Edits to a nanobody against succinate dehydrogenase assembly factor 2

The target is succinate dehydrogenase assembly factor 2 from Teredinibacter turnerae.

Target sequence: MDINRLRWASRRGMLELDLVLLPFLENHFHSLNAEDQRFFETLLECEDQDLFNWFLRKNLPDDENLRRIVTIILSHTGLQDGR

Starting nanobody, numbered sequentially along the chain: QVQLVESGGGSVQPGGSLRLSCVVSGYTSYIKKTGWFRQVPGKGLEWVSGIITRDGTTYYADSVKGRFTISQDNAKNTVYLQMNSLKPEDTAMYYCAARRANPYTGRLKDYWGKGTQVTVSS

All structures and binding effects described here are computed, and none is measured in a laboratory.

Trial 1. The edit p.Tyr104Glu replaces a binder CDR3 residue that has no steady contact with the target. It raises predicted affinity, and the variant becomes the current lead. Glu104 makes no steady contact either, so the contacts do not explain the gain.

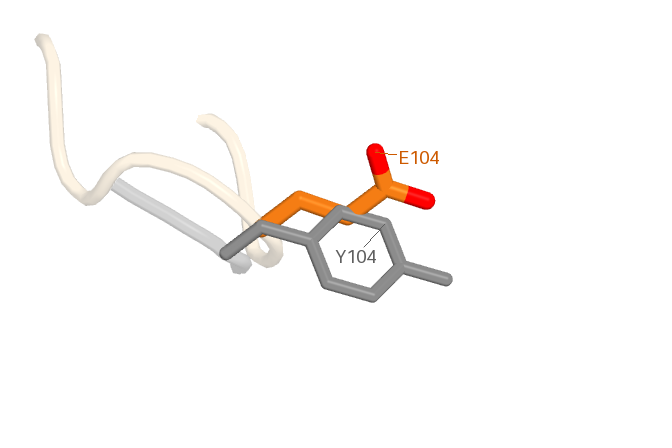
Close-up of p.Tyr104Glu, with the old side chain gray and the new one orange; target residues, blue in these views, are too distant to appear here. Here and below, any dashes link polar atoms that lie close in one sampled model; only those that persist from model to model count as bonds in the text.

Trial 2. The edit p.Gly35Asn adds a side chain in CDR1, where the glycine only grazes target Trp8. With it, predicted affinity falls, and the current lead stays. Asn35 rests against Trp8, but the pose shifts and several contacts disappear, including that of binder Phe37 with the same tryptophan. The glycine probably leaves room that the indole ring needs.

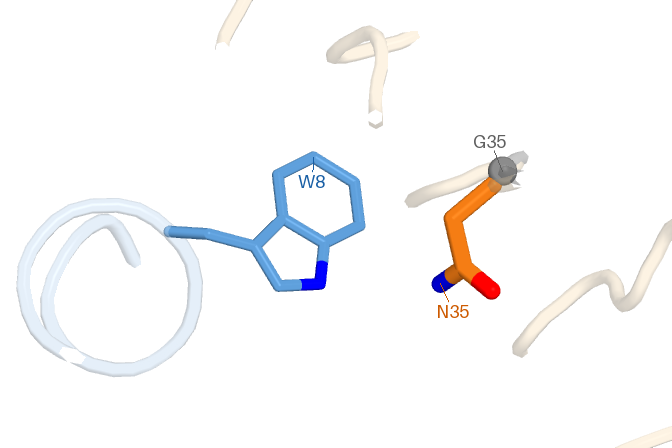
Superimposed designs at p.Gly35Asn, with target Trp8.

Trial 3. The edits p.Lys33Leu and p.Asp110Tyr come together. In CDR1, Lys33 lies against target Trp8 and hydrogen-bonds to the backbone of Trp8 and Arg11; in CDR3, Asp110 hydrogen-bonds to Trp8. The variant's engagement with the target is predicted to fade, and it is dropped. Leu33 still touches Trp8, while Tyr110 meets target Glu45 in a shifted pose. Losing the hydrogen bonds at both positions may account for the decline.

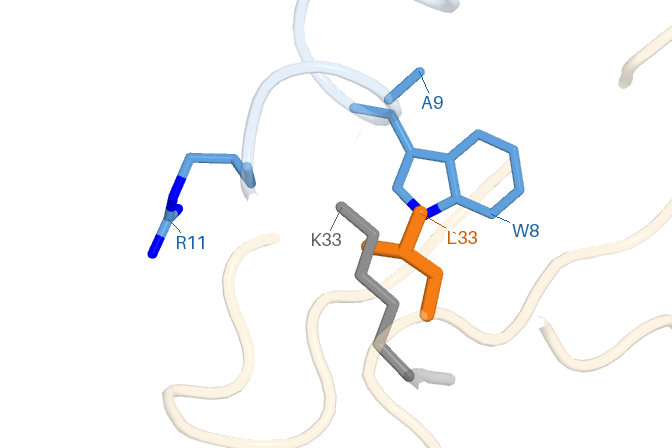
Close-up of p.Lys33Leu with target Trp8, Ala9 and Arg11.

Trial 4. The edit p.Tyr59Glu replaces a CDR2 ring that lies against target Arg11 and Gly13. It leaves the modelled hold looser than that of the current lead and is not kept. Glu59 forms a salt bridge with Arg11, but loses Gly13 and brings negative charge close to target Asp18. The new ion pair apparently cannot offset that repulsion and the loss of the ring's broad surface.

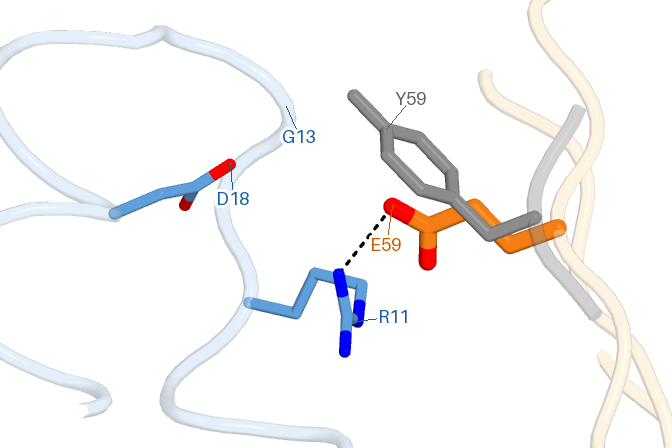
Close-up of p.Tyr59Glu with target Arg11, Gly13 and Asp18.

Trial 5. Here p.Tyr59Glu is paired with p.Arg99Trp. Tyr59 covers target Arg11 and Gly13. Arg99, in CDR3, touches target Trp8 and Ala9 and hydrogen-bonds to the backbone of Ala9 and Leu44, close to the like charge of target Arg12. The pair lowers predicted affinity sharply and is discarded. The variant cannot be placed reliably on the target. Since p.Tyr59Glu alone costs less, the rigid tryptophan probably adds to the damage, being a poor substitute for arginine's long, flexible hydrogen-bond donor.

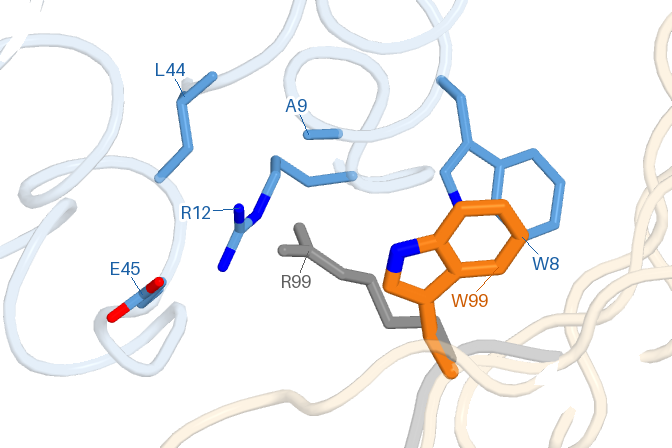
Superimposed designs at p.Arg99Trp, with target Trp8, Ala9, Arg12, Leu44 and Glu45.

Trial 6. The edit p.Lys33Gln replaces the lysine that bonds to the backbone of target Trp8 and Arg11. With glutamine in place, predicted affinity falls, and Lys33 is retained. Gln33 keeps both the packing and the hydrogen bond at Trp8 but loses the bond to Arg11, and a new salt bridge from binder Asp110 to target Arg5 does not compensate. Lysine's longer reach and charged tip likely suit these backbone carbonyls better.

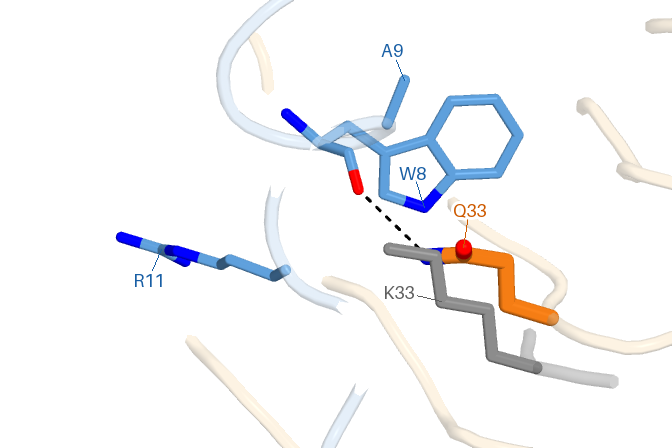
Close-up of p.Lys33Gln with target Trp8, Ala9 and Arg11.

Trial 7. The edits p.Tyr59Asp and p.Asp110Asn alter the ring over target Arg11 and Gly13 and the carboxylate bonded to target Trp8. Predicted engagement fades greatly, and the current lead is unchanged. No dependable binding arrangement emerges. A short acid near target Asp18 and a neutral, weaker acceptor for Trp8 could both contribute, but the trial does not separate them.

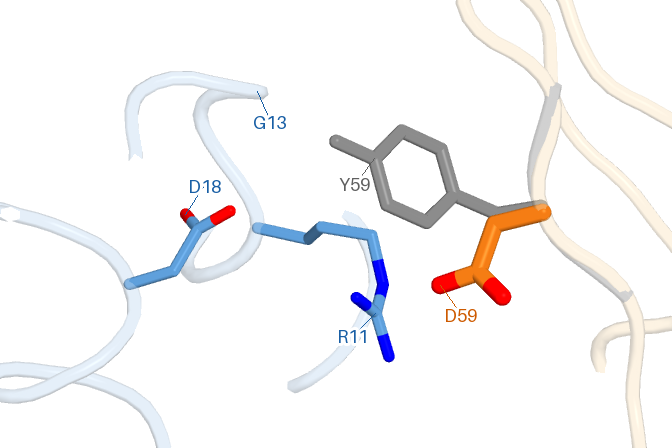
Superimposed designs at p.Tyr59Asp, with target Arg11, Gly13 and Asp18.

Trial 8. The edit p.Asp110Phe puts an aromatic ring where the aspartate hydrogen-bonds to target Trp8. It leaves the predicted hold looser and is set aside. Phe110 does lie against Trp8, but the pose shifts, separating binder Ile52, Tyr59 and Arg99 from target Gly13, Arg11 and Ala9, respectively. A bulky nonpolar group here seems to gain a local contact at the expense of the wider fit.

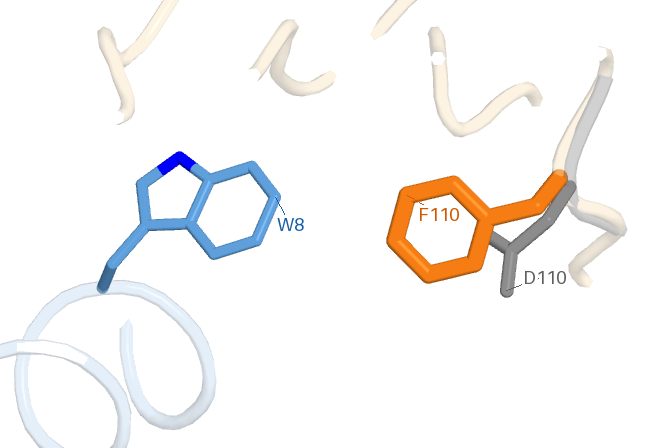
Superimposed designs at p.Asp110Phe, with target Trp8.

Trial 9. The edits p.Ala101Arg and p.Asn102Val change neighboring CDR3 residues, neither in steady contact with the target. Together they raise predicted affinity, and both enter the current lead. Arg101 lies along target Glu47 and forms a salt bridge with it, Val102 makes no steady contact, and binder Arg107 gains packing against target Glu45. Reaching the loop at Glu47 is a plausible source of the gain, although neither edit is tested alone.

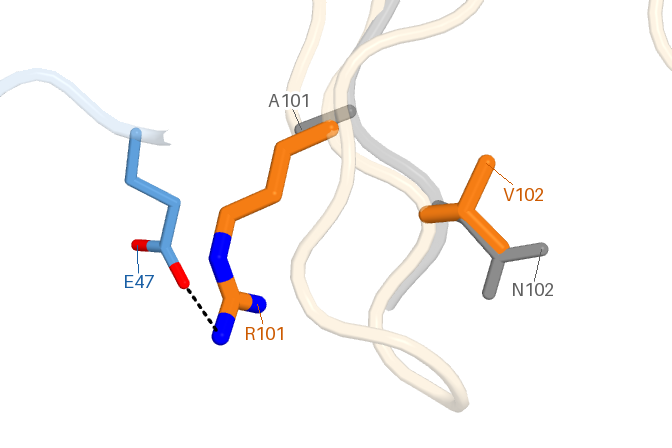
Close-up of p.Ala101Arg and p.Asn102Val with target Glu47.

Trial 10. The edits p.Lys33Gly and p.Arg101Gly remove the side chains that engage target Trp8 and Arg11 on one hand and target Glu47 on the other. Predicted affinity falls steeply, and both side chains stay in the current lead. The glycines only brush Trp8 and Glu47, the pose shifts, and binder framework residue Leu45 loses its backbone hydrogen bond to target Asn4. Removing both attachment points probably leaves too little to hold the original orientation.

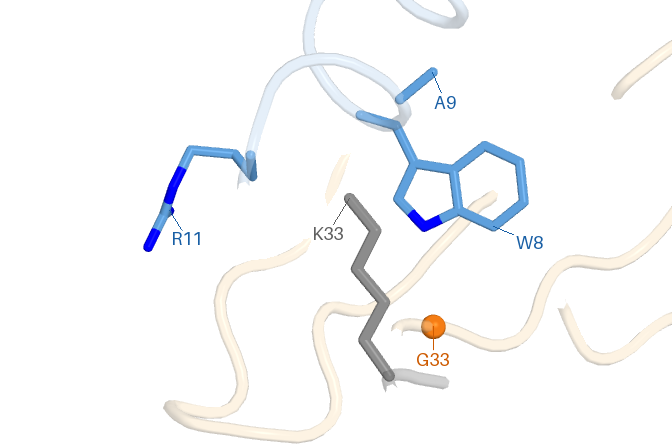
Close-up of p.Lys33Gly with target Trp8, Ala9 and Arg11.

Trial 11. The edits p.Tyr30Asn in CDR1 and p.Arg100Ile in CDR3 replace residues with no steady target contact. The variant's engagement is predicted to intensify, and it becomes the current lead. Neither new residue makes steady contact, and binder Arg99 and Arg107 lose packing against target Trp8 and Glu45, respectively. The contacts offer no explanation for the gain, and neither edit can be credited alone.

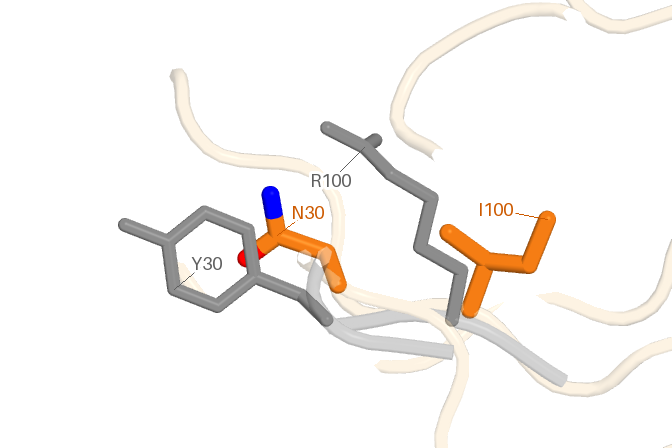
Close-up of p.Tyr30Asn and p.Arg100Ile, with no target residue near enough to draw.

Trial 12. The edit p.Asp110Glu lengthens the acid that hydrogen-bonds to target Trp8. It leaves the predicted hold about as it was, so the current lead keeps Asp110. Glu110 trades that bond for packing against Trp8 and a salt bridge with target Arg5. Elsewhere, binder Lys109 pairs with target Glu45, while binder Leu108 loses target Cys46. These exchanges appear to balance, suggesting that either acid suits the position.

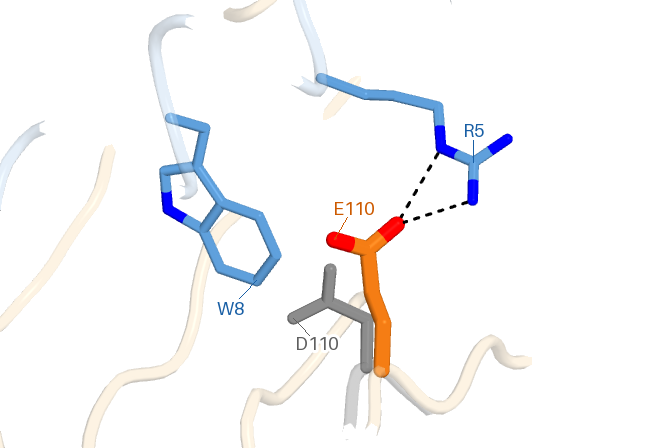
Close-up of p.Asp110Glu with target Arg5 and Trp8.

Trial 13. The edits p.Gly35Glu and p.Arg107Asn replace the glycine at the edge of target Trp8 and the CDR3 arginine that forms a salt bridge with target Glu45. They lower predicted affinity greatly and are not kept. The binder adopts a different pose, with Glu35 touching and hydrogen-bonding to Trp8, and Asn107 against target Gln49. Crowding at Trp8 and loss of the salt bridge are both plausible causes.

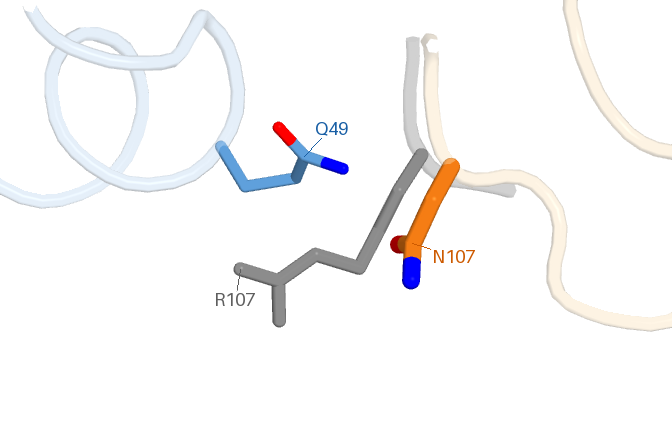
Superimposed designs at p.Arg107Asn, with target Gln49.

Trial 14. The edit p.Arg101Phe replaces the arginine that lies along target Glu47 and pairs with its charge. Predicted affinity holds at about the same level, and the current lead retains Arg101. Phe101 keeps the packing against Glu47 without a salt bridge, and binder Arg107 regains packing against target Glu45. This suggests that covering Glu47 with a large side chain matters more than matching its charge.

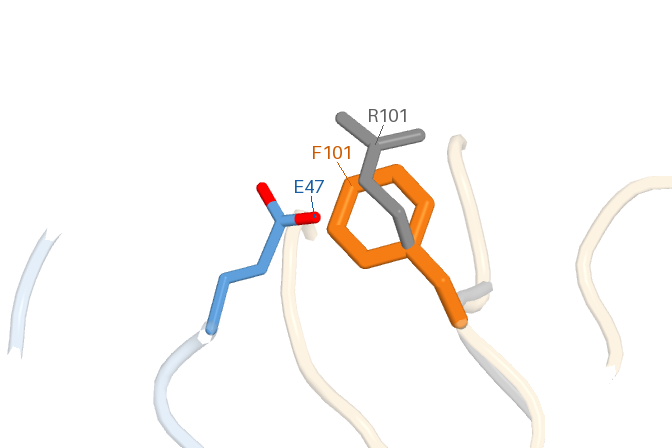
Close-up of p.Arg101Phe with target Glu47.

Trial 15. The edits p.Tyr59Gln and p.Ala98Ile replace the ring against target Arg11 and a small CDR3 residue that only skims target Trp8. Predicted engagement fades markedly, and the pair is dropped. Gln59 still meets Arg11, and Ile98 remains at the margin of Trp8, so the contacts say little about a loss this large. The missing ring or added bulk at the base of CDR3 may be responsible.

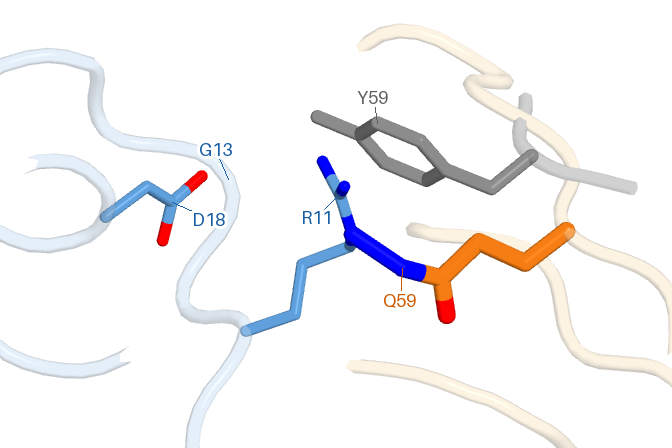
Close-up of p.Tyr59Gln with target Arg11, Gly13 and Asp18.

Trial 16. The edits p.Gly35Leu and p.Ala97Val enlarge small residues in CDR1 and CDR3, each in only glancing contact with target Trp8. They leave the predicted hold far looser than that of the current lead, which stands. The variant has no trustworthy placement on the target. As with the other substitutions at position 35, added bulk likely takes up space that Trp8 needs, though the share due to Val97 is unknown.

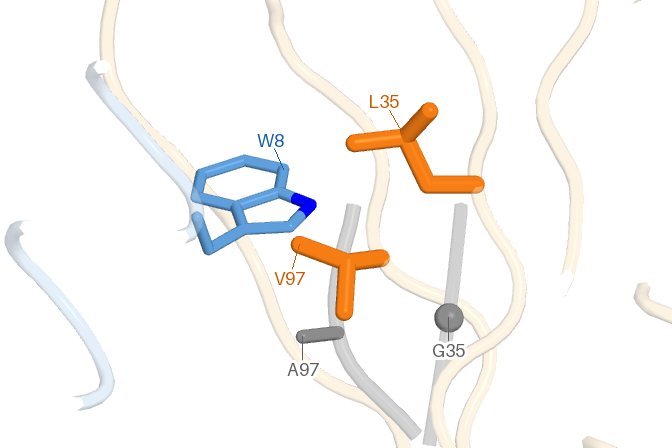
Close-up of p.Gly35Leu and p.Ala97Val with target Trp8.

Trial 17. The edits p.Arg99Met and p.Asp110Ser each remove a charge. Arg99 touches target Ala9 and bonds to the backbone of target Leu44 near target Arg12, while Asp110 bonds to target Trp8. The pair lowers predicted affinity and is not carried forward. Met99 lies against Trp8 and Ala9 but gives up the Leu44 bond, and Ser110 still hydrogen-bonds to Trp8. Relieving repulsion from Arg12 apparently does not outweigh the lost backbone bond, the loss of the acid, or both.

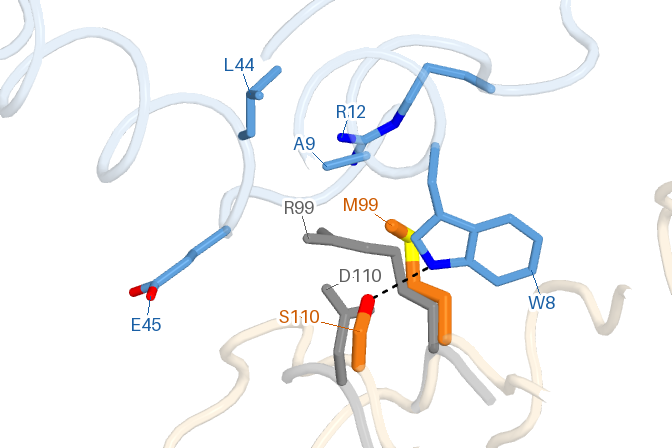
Close-up of p.Arg99Met and p.Asp110Ser with target Trp8, Ala9, Arg12, Leu44 and Glu45.

Trial 18. The edit p.Tyr59Leu puts an aliphatic side chain in place of the ring against target Arg11. With it, predicted affinity falls, and Tyr59 stays. Leu59 still touches Arg11, while binder Arg107 exchanges its salt bridge with target Glu45 for simple packing. Since acidic, amide and aliphatic replacements all appear in poorer designs, a flat aromatic face is probably the better partner for Arg11.

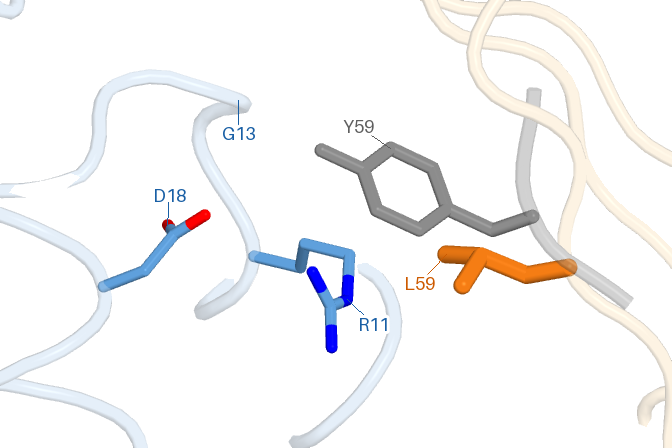
Close-up of p.Tyr59Leu with target Arg11, Gly13 and Asp18.

Trial 19. The edit p.Leu108Phe enlarges a CDR3 residue that rests against target Glu45 and Cys46 and shares a backbone-to-backbone hydrogen bond with Glu45. Predicted engagement fades sharply, and the edit is not kept. Phe108 preserves these contacts and adds target Glu47, while binder Lys32 gains a salt bridge with target Asp48. The contacts do not account for the loss, although the larger ring may fit the site poorly.

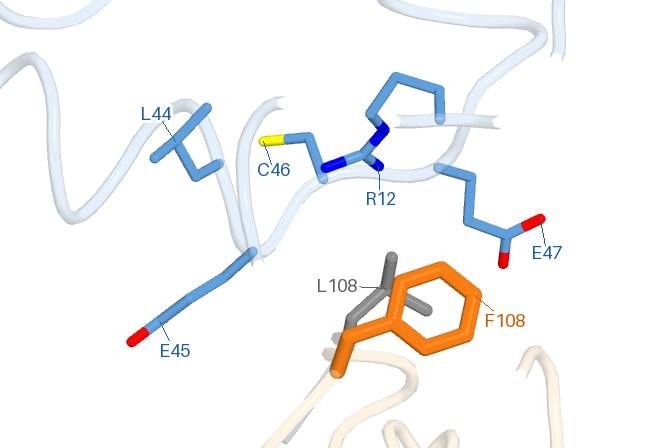
Close-up of p.Leu108Phe with target Arg12, Leu44, Glu45, Cys46 and Glu47.

The best design overall is the one from trial 11, carrying p.Tyr30Asn, p.Arg100Ile, p.Ala101Arg, p.Asn102Val and p.Tyr104Glu. It is predicted to bind far better than the starting nanobody, and its interface is modelled with confidence.

Final sequence: QVQLVESGGGSVQPGGSLRLSCVVSGYTSNIKKTGWFRQVPGKGLEWVSGIITRDGTTYYADSVKGRFTISQDNAKNTVYLQMNSLKPEDTAMYYCAARIRVPETGRLKDYWGKGTQVTVSS

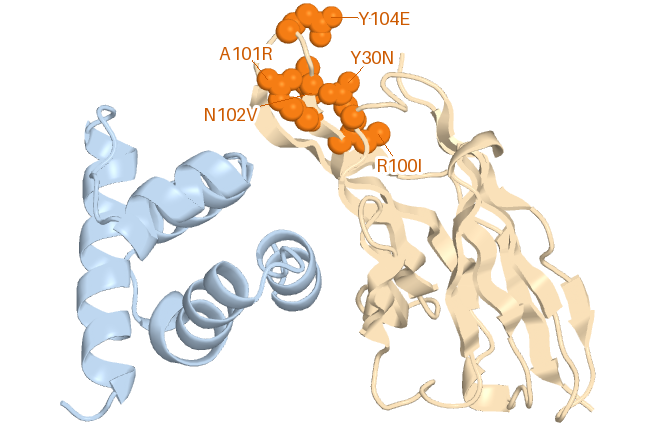
The whole final complex, with the target pale blue, the binder pale orange and the side chains that differ from the start as orange spheres.

The predictions favor a binder that leaves room for target Trp8, on its helix, and offers it polar partners. That means glycine at binder position 35, probably small residues at 97 and 98, lysine at 33 to reach the backbone of Trp8 and Arg11, and aspartate or glutamate at 110. Unedited framework residues complete this patch, with binder Phe37 against Trp8, Trp112 against target Arg5, and the Leu45 backbone bonded to target Asn4. At the adjoining target loop, the preferred arrangement has binder Tyr59 against Arg11, with Ile52 beside Gly13.

Along target Leu44 to Glu47, the predictions favor leucine at binder position 108 and a large side chain, arginine or phenylalanine, at 101. They also support keeping Arg99 for the Leu44 backbone and Arg107 for Glu45, although these are only tested alongside other edits. They disfavor bulk that crowds Trp8, an acid at 59 near target Asp18, and aromatic rings at 108 or 110. Added contacts alone are a poor guide to predicted affinity here, and edits at positions without steady target contact can improve it.